# A helical minibinder on the surface of ATG10

The binder covers a largely helical surface of the ubiquitin-like-conjugating enzyme ATG10 from Acrididae, where exposed leucines, phenylalanines and a methionine lie among polar residues. Every structure and outcome described here comes from computation, and none from experiment.

Target sequence: MAGTITWEYFLKCTDELLGISDIINDGWIGRGSKNIAGSYYIAKTAKRSCMIVKESNEAADYLEDEKLASYETDNESISTATRGKASEWEYHVLYSISYSVPVLYFNACFSDGSLFSLEQLWQLLSDNFKGALEPQKWSVLTQQEHPVLGRPFFQLHPCRTAKFLEMFEDSSTNLLITWLSSVGPLVGLELSLKYNLPRQHDDYPVTDS

Starting binder, 77 residues: GAAAEAALEREAFESLLPLARRVLKKNFPDSYEEKLEEFKRENDRSAAEEGVNPSNPAFAFKILYYYILRLIDEQEQ

Computed backbone of the complex, before any changes:
């Protein structure tokens, strides 16, 4: 099927990604078993600033803020912003046996360790889904059981991944890096520019191509 | 350092347009020049709206990928 990759190609791609990661020291690691198809993944954690307000006690927070509303000060804005600032994100890249493409699983939690809900994730990420993805935004983010860890993760649904990879087939030396560079930013994962430095003789256009 | 990052940034951006051209030529051989120019216009417009340098390669890669996703949606209509 056009735009799919083999398990063996996925493993080659992850080895190349980890090789670059080791050089730049940005924290990608391999987990699981390469001997069982679908059972190996690469993982990274990242800290993010976010502006998500936890929904609990909204009414109580409203009442407390009335005393300070008369000042029209930056304190109210700053206090609100800092209450939802810190989050920790965990990103796992797996191979989907059923789709024959890479799949991005992830979770995020607040500083107190509680996990984000799907609604809270959408609240944070909606600007990243403007344009082509907006009409189907709920179908893009799903909650699924992690195939190796057996616990709930969010995933970017892989239904469009083969079509995307087909566009890049003979133009990219590592389709996993290309794919991850494209979808990662939707959920706050940005690869270093060093992953996207193609080799010069491989990347220059050729007139007969 | 900052100087090394700026050099890598420029090198990454200079590699982006040949990649975009290859992808578009393969997939849209009859219209790839028009589509490449459309991508450039969208990148310039989006960069101006966000106050970003249009030659910033992280930004430009993001715009390229979103542009490609839009083309895929248009073909599936």
């Amino acid at each position: 099927m056009a735009g799919t990759i083999t398990w063996e190609y996925f493993l080659k791609c992850t080895d190349e990604l980890l090789g670059i990661s080791d050089i730049i020291n940005d924290g990608w690691i391999g987990r699981g078993s390469k001997n069982i198809a679908g059972s190996y993944y690469i993982a990274k954690t990242a800290k993010r600033s976010c502006m998500i307000v936890k929904e609990s006690n909204e009414a109580a927070d409203y009442l407390e803020d009335e005393k300070l509303a008369s000042y029209e000060t930056d304190n109210e804005s700053i206090s609100t912003a800092t209450r939802g600032k810190a989050s920790e994100w965990e990103y796992h890249v797996l191979y989907s046996i059923s789709y024959s493409v890479p799949v991005l699983y992830f979770n995020a939690c607040f500083s107190d360790g509680s996990l984000f809900s799907l609604e809270q994730l959408w609240q944070l990420l909606s600007d990243n889904f403007k344009g082509a993805l907006e009409p189907q935004k709920w179908s893009v983010l799903t909650q699924q059981e992690h195939p190796v860890l057996g616990r709930p993760f969010f995933q970017l649904h892989p239904c469009r991944t083969a079509k995307f990879l087909e566009m890049f087939e003979d133009s990219s030396t590592n389709l996993l890096i290309t794919w991850l560079s494209s979808v990662g930013p939707l959920v706050g994962l940005e690869l270093s520019l060093k992953y996207n430095l193609p080799r010069q003789h491989d990347d220059y256009p050729v007139t007969d191509s | 350092g900052a100087a090394a990052e700026a050099a890598l940034e420029r090198e990454a951006f200079e590699s982006l347009l040949p990649l975009a051209r290859r992808v578009l030529k393969k997939n849209f051989p009859d219209s790839y020049e028009e589509k490449l120019e459309e991508f450039k216009r969208e990148n310039d417009r989006s960069a101006a709206e966000e106050g970003v340098n249009p030659s910033n390669p992280a930004f430009a890669f993001k715009i390229l990928y979103y542009y490609i996703l839009r083309l895929i949606d248009e073909q599936e209509q």

The binder initially rests on helices 1 and 3. Its Val23, Asn27, Phe28, Ile68 and Ile72 gather around target Met167, while its Tyr65 meets target Phe164 and Ser182. At the edges, binder Pro57 lies against target Leu193, and binder Asp73 pairs with target Arg160. Each round mutates the parent, meaning the best design so far.

## Around target Met167 and Leu133

Following mutation of binder Asn27 to Gln, the design is predicted to bind more weakly. Asn27 both touches target Met167 and hydrogen-bonds to its backbone. Gln keeps the touch but loses the bond, probably because the extra methylene carries the amide past its partner. Asn27 stays.

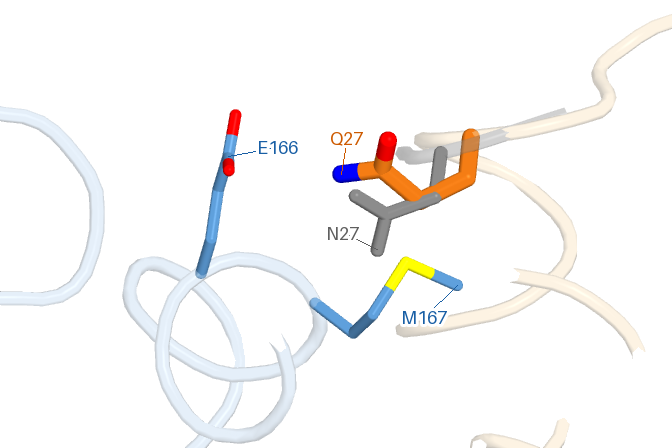
Binder Asn27 to Gln beside target Glu166 and Met167, with the old side chain gray, the new one orange and target residues blue. In every panel, a dashed line is a polar contact in that particular model; the discussion ignores those that don't recur across predictions.

The call for binder Tyr66 to Leu is that predicted binding is up. Tyr66 leans on target Leu186, whereas Leu turns to target Leu133. Binder Phe61 also gains target Ser182, and binder Lys62 hydrogen-bonds to target Asn128, so the smaller side chain may let helix 3 settle better. This becomes the parent.

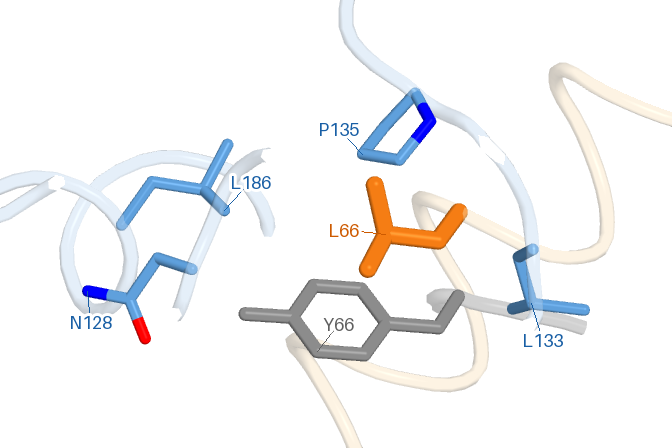
Binder Tyr66 to Leu, with target Asn128, Leu133, Pro135 and Leu186.

With binder Glu11 to Lys, Arg22 to Ser and Glu42 to Pro, the binding outlook is likely very negative. Positions 11 and 42 lose target Leu197 and Leu133 respectively, although Ser22 still hydrogen-bonds to target Ser171. Binder Lys26 also loses its bond to the backbone of target Glu166. Proline may disrupt helix 2, but the three effects cannot be separated, and the set is dropped.

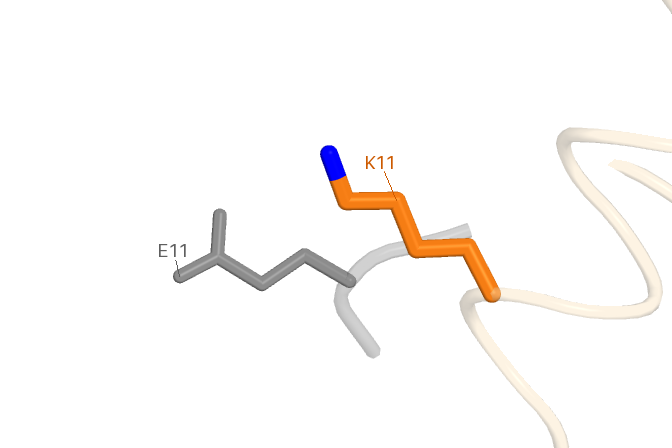
Binder Glu11 to Lys, with the old binder laid onto the new pose and no target residue near enough to draw.

## The two ends of helix 3

After binder Pro57 goes to Leu, the model predicts stronger binding. Pro reaches only target Leu193, while Leu adds target Asn196, plausibly covering more of this partly hydrophobic patch. Leu57 is carried forward.

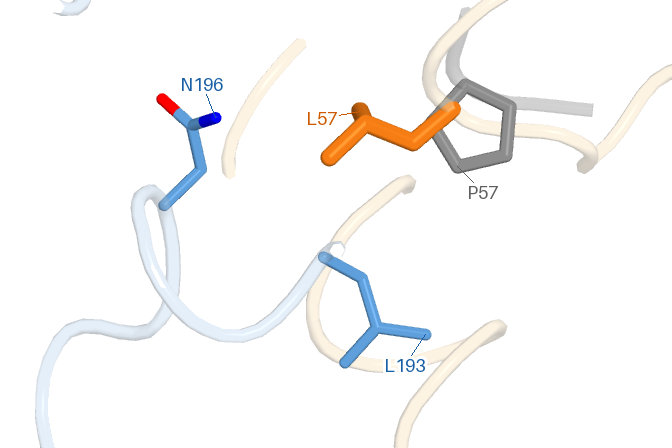
Binder Pro57 to Leu, with target Leu193 and Asn196.

For binder Ile72 to Thr, the prediction is that binding is sharply down. Ile72 nestles against target Lys163 and Met167, but with Thr the binder cannot be placed reliably at all. A shorter, more polar side chain presumably fails to cover the methionine and the lysine's aliphatic stem. The parent keeps Ile72.

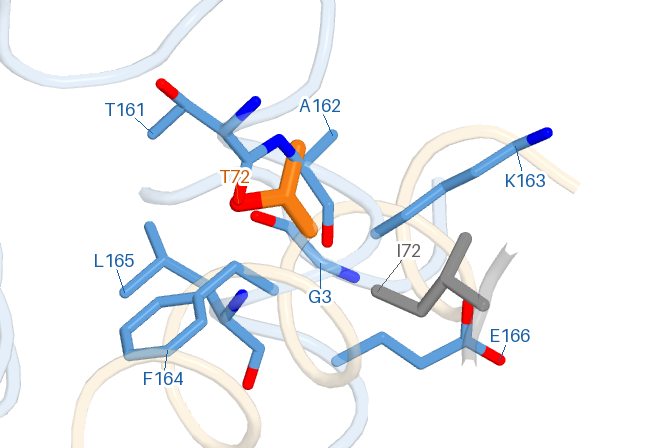
Binder Ile72 to Thr, laid onto the earlier design's pose, with target residues including Lys163, Phe164 and Glu166.

## The rim near target Leu193 and Leu197

Binder Glu11 to Leu has a likely neutral binding outlook. In this parent, Glu11 touches target Leu197 and forms a salt bridge with target Arg199. Leu trades both for target Pro198, apparently an even exchange, and is not kept.

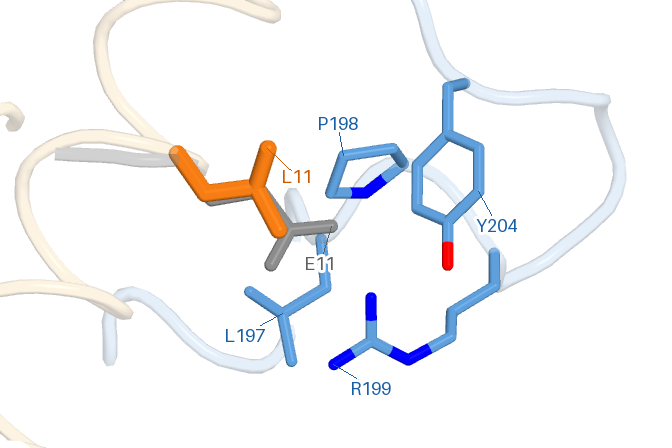
Binder Glu11 to Leu, with target Leu197, Pro198, Arg199 and Tyr204.

Following binder Leu57 to Asp, weaker binding is expected. Asp still meets target Leu193 but no longer reaches Asn196, and a carboxylate beside a leucine probably pays a desolvation cost. Leu57 remains.

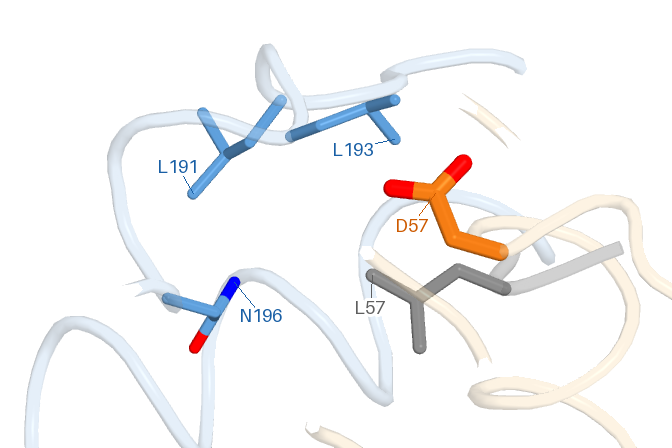
Binder Leu57 to Asp, with target Leu191, Leu193 and Asn196.

The call for binder Leu8 to Val, Glu11 to Trp and Leu66 to Phe is flat predicted binding. Position 8 only grazes the target either way. Trp11 gives up the salt bridge and reaches target Tyr204 and Pro205, while Phe66 spreads from target Ala132 to Phe129, Leu133 and Leu186. Binder Lys62, however, loses its bond to target Asn128. Gains and losses may cancel, and the parent stands.

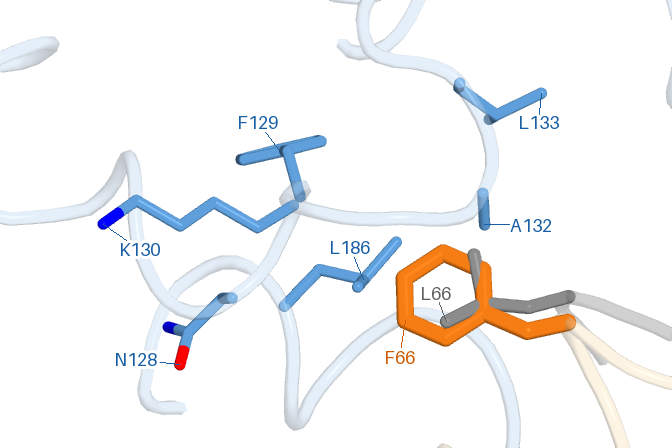
Binder Leu66 to Phe, with target residues including Phe129, Ala132, Leu133 and Leu186.

For binder Glu11 to Arg, Ala20 to Val and Tyr67 to Phe, the binding outlook is likely positive. Arg11 loses the glutamate's contacts, and none of the three new residues holds on to the target, although binder Leu64 now meets target Phe168. The contacts do not readily explain the gain, which could reflect better packing within the binder. All three enter the parent.

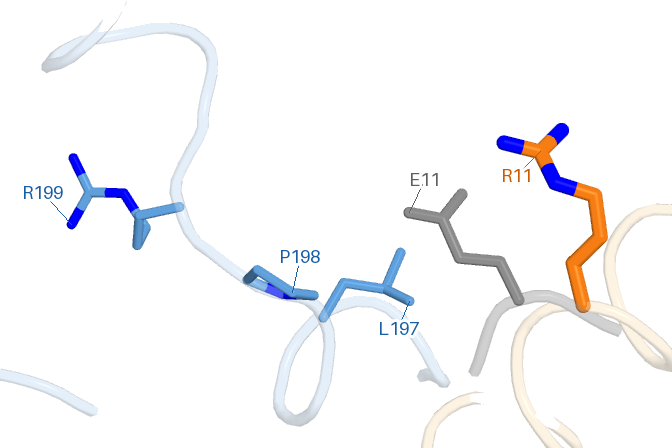
Binder Glu11 to Arg, with target Leu197, Pro198 and Arg199.

With binder Ser15 to Asn, Pro18 to Gly and Ser55 to Leu, the design is predicted to bind more strongly. Ser15 only brushes target Asn196, whereas Asn hydrogen-bonds to its backbone and lies against Pro198. Positions 18 and 55 make no lasting target contact, while binder Arg11, Leu19 and Leu69 gain target Leu197, Ser172 and Arg160 respectively. The new bond is an attractive explanation, but removing a proline from helix 1 could matter too. The set is carried forward.

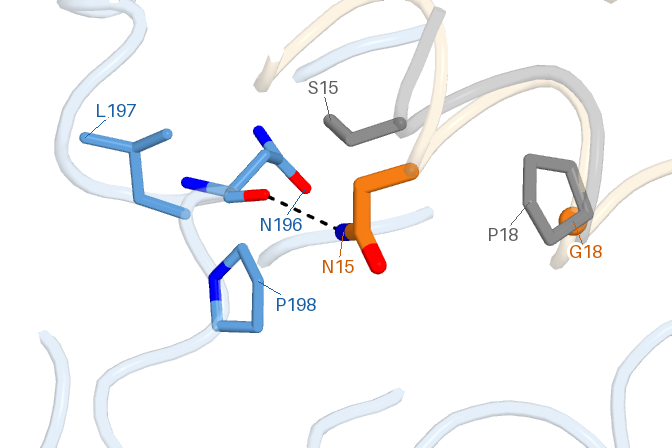
Binder Ser15 to Asn and Pro18 to Gly, with target Asn196, Leu197 and Pro198.

The computed call for binder Arg11 to Met is flat binding. Met keeps target Leu197 and adds Pro198, suggesting again that extra hydrophobic contact here buys little. Arg11 is retained.

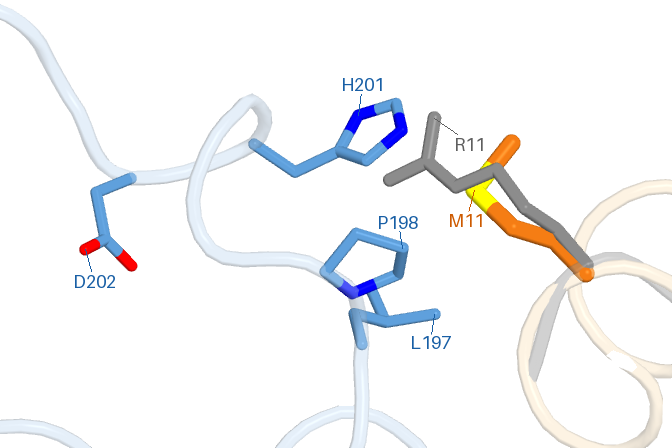
Binder Arg11 to Met, with target Leu197, Pro198, His201 and Asp202.

## The middle of helix 3

Binder Arg11 to Ala, Leu19 to Trp and Lys62 to Phe together have a likely very negative binding outlook. Ala11 loses target Leu197, and Trp19 exchanges target Ser172 for Thr178. Phe62 gives up the bond to target Asn128 and lies among Phe129, Leu133, Pro185 and Leu186. The pose shifts, and binder Arg22 and Tyr65 lose target Ser171 and Leu186 respectively. The bulky rings may displace the binder, though no mutation is isolated. None is kept.

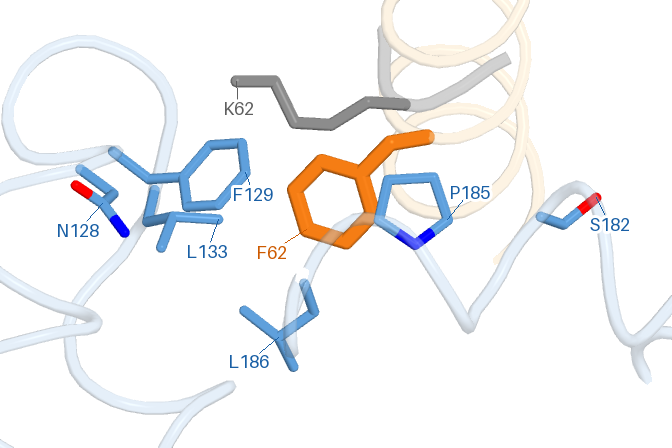
Binder Lys62 to Phe, with target residues including Asn128, Phe129, Leu133 and Leu186.

Following binder Tyr65 to Pro, modelled binding is weaker. Tyr65 spans target Phe164, Ser182, Val183 and Leu186. Pro gains target Trp138 but loses Val183 and Leu186, and it probably strains the helix as well. Tyr65 stays.

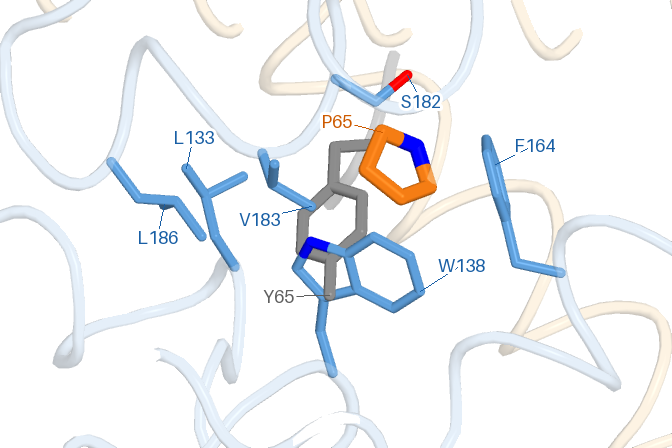
Binder Tyr65 to Pro, with target residues including Trp138, Phe164, Val183 and Leu186.

For binder Ala12 to Tyr, Phe28 to Met and Tyr65 to Lys, predicted binding is far down. Tyr12 extends from target Leu193 to Asn196 and Leu197, while Met28 loses target Met167. Lys65 keeps the tyrosine's partners but brings a charge into a mostly nonpolar pocket. That charge or the loss at Met167 could be responsible, as could crowding by Tyr12. The parent is unchanged.

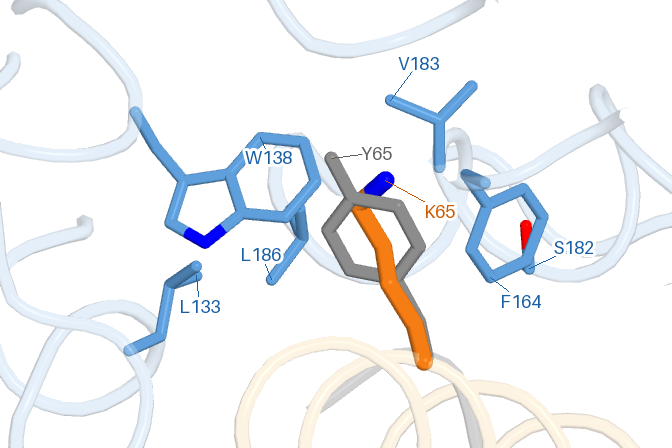
Binder Tyr65 to Lys, with target residues including Phe164, Ser182, Val183 and Leu186.

The binding outlook for binder Tyr65 to Leu is likely neutral. Leu reaches the same target residues as Tyr, so neither the ring nor its hydroxyl seems essential. With no clear gain, Tyr65 remains.

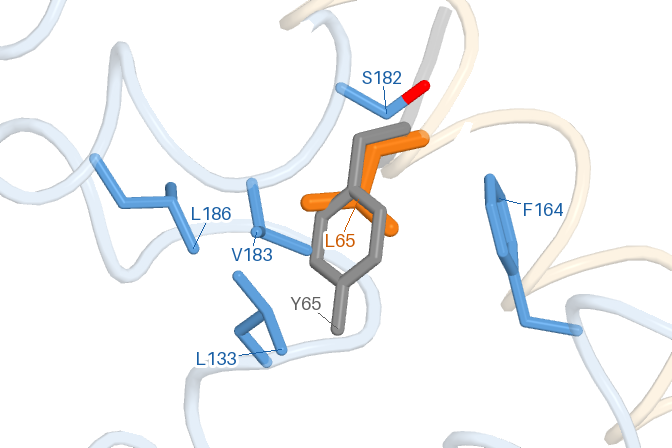
Binder Tyr65 to Leu, with target Leu133, Phe164, Ser182, Val183 and Leu186.

After binder Glu9 to Ser, Leu57 to Arg and Tyr65 to Val, the design is expected to bind more weakly. Position 9 stays marginal, and Arg57 keeps target Leu193 while adding a hydrogen bond to Asn196. Val65, like Pro, falls short of target Val183 and Leu186, and binder Lys26 loses its salt bridge with target Asp170. An underfilled pocket is a plausible but unproven cause, and the set is dropped.

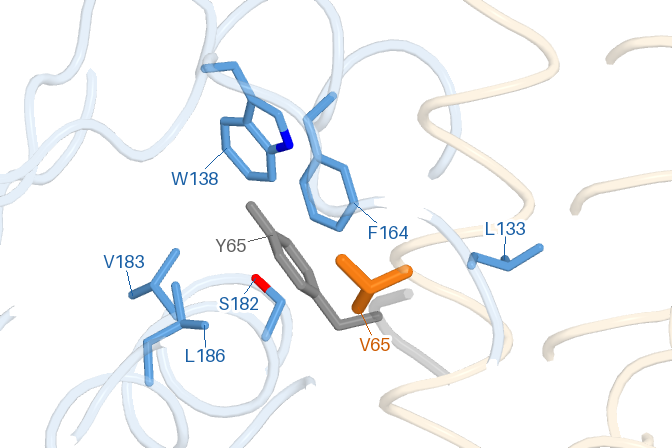
Binder Tyr65 to Val, with target residues including Phe164, Ser182, Val183 and Leu186.

## The whole interface

The best design emerges from round 10, with a confidently modelled interface and far better predicted binding than the start. It carries Arg11, Asn15, Gly18, Val20, Leu55, Leu57, Leu66 and Phe67.

Final binder: GAAAEAALERRAFENLLGLVRRVLKKNFPDSYEEKLEEFKRENDRSAAEEGVNPLNLAFAFKILYLFILRLIDEQEQ

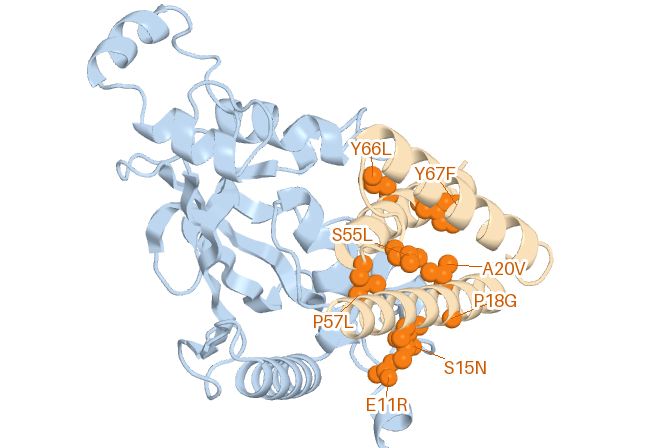
The final complex, with the target pale blue, the binder pale orange and side chains that differ from the start as orange spheres.

The predictions favor hydrophobic cover over target Phe164, Met167 and Phe168, supplied by binder Val23, Phe28, Leu64, Ile68 and especially Ile72. Binder position 65 suits an uncharged side chain long enough to reach target Val183 and Leu186, either Tyr or Leu. Leucine is also favored at 57, against target Leu193, and at 66, beside target Leu133.

Around this core, the favored design uses binder Asn27, Asn15 and Arg22 to hydrogen-bond to the target backbone. Its Lys62 bonds to target Asn128, and its Lys26, Asp73 and Glu76 pair with target Asp170, Lys163 and Arg160 for Lys26, Glu76 and Asp73 respectively. Position 11 tolerates varied side chains.

The predictions argue against Thr at 72, Asp at 57, Pro at 65 and lengthening Asn27 to Gln. More tentatively, because these came with other mutations, they disfavor Lys or Val at 65 and bulky aromatics at 19 and 62.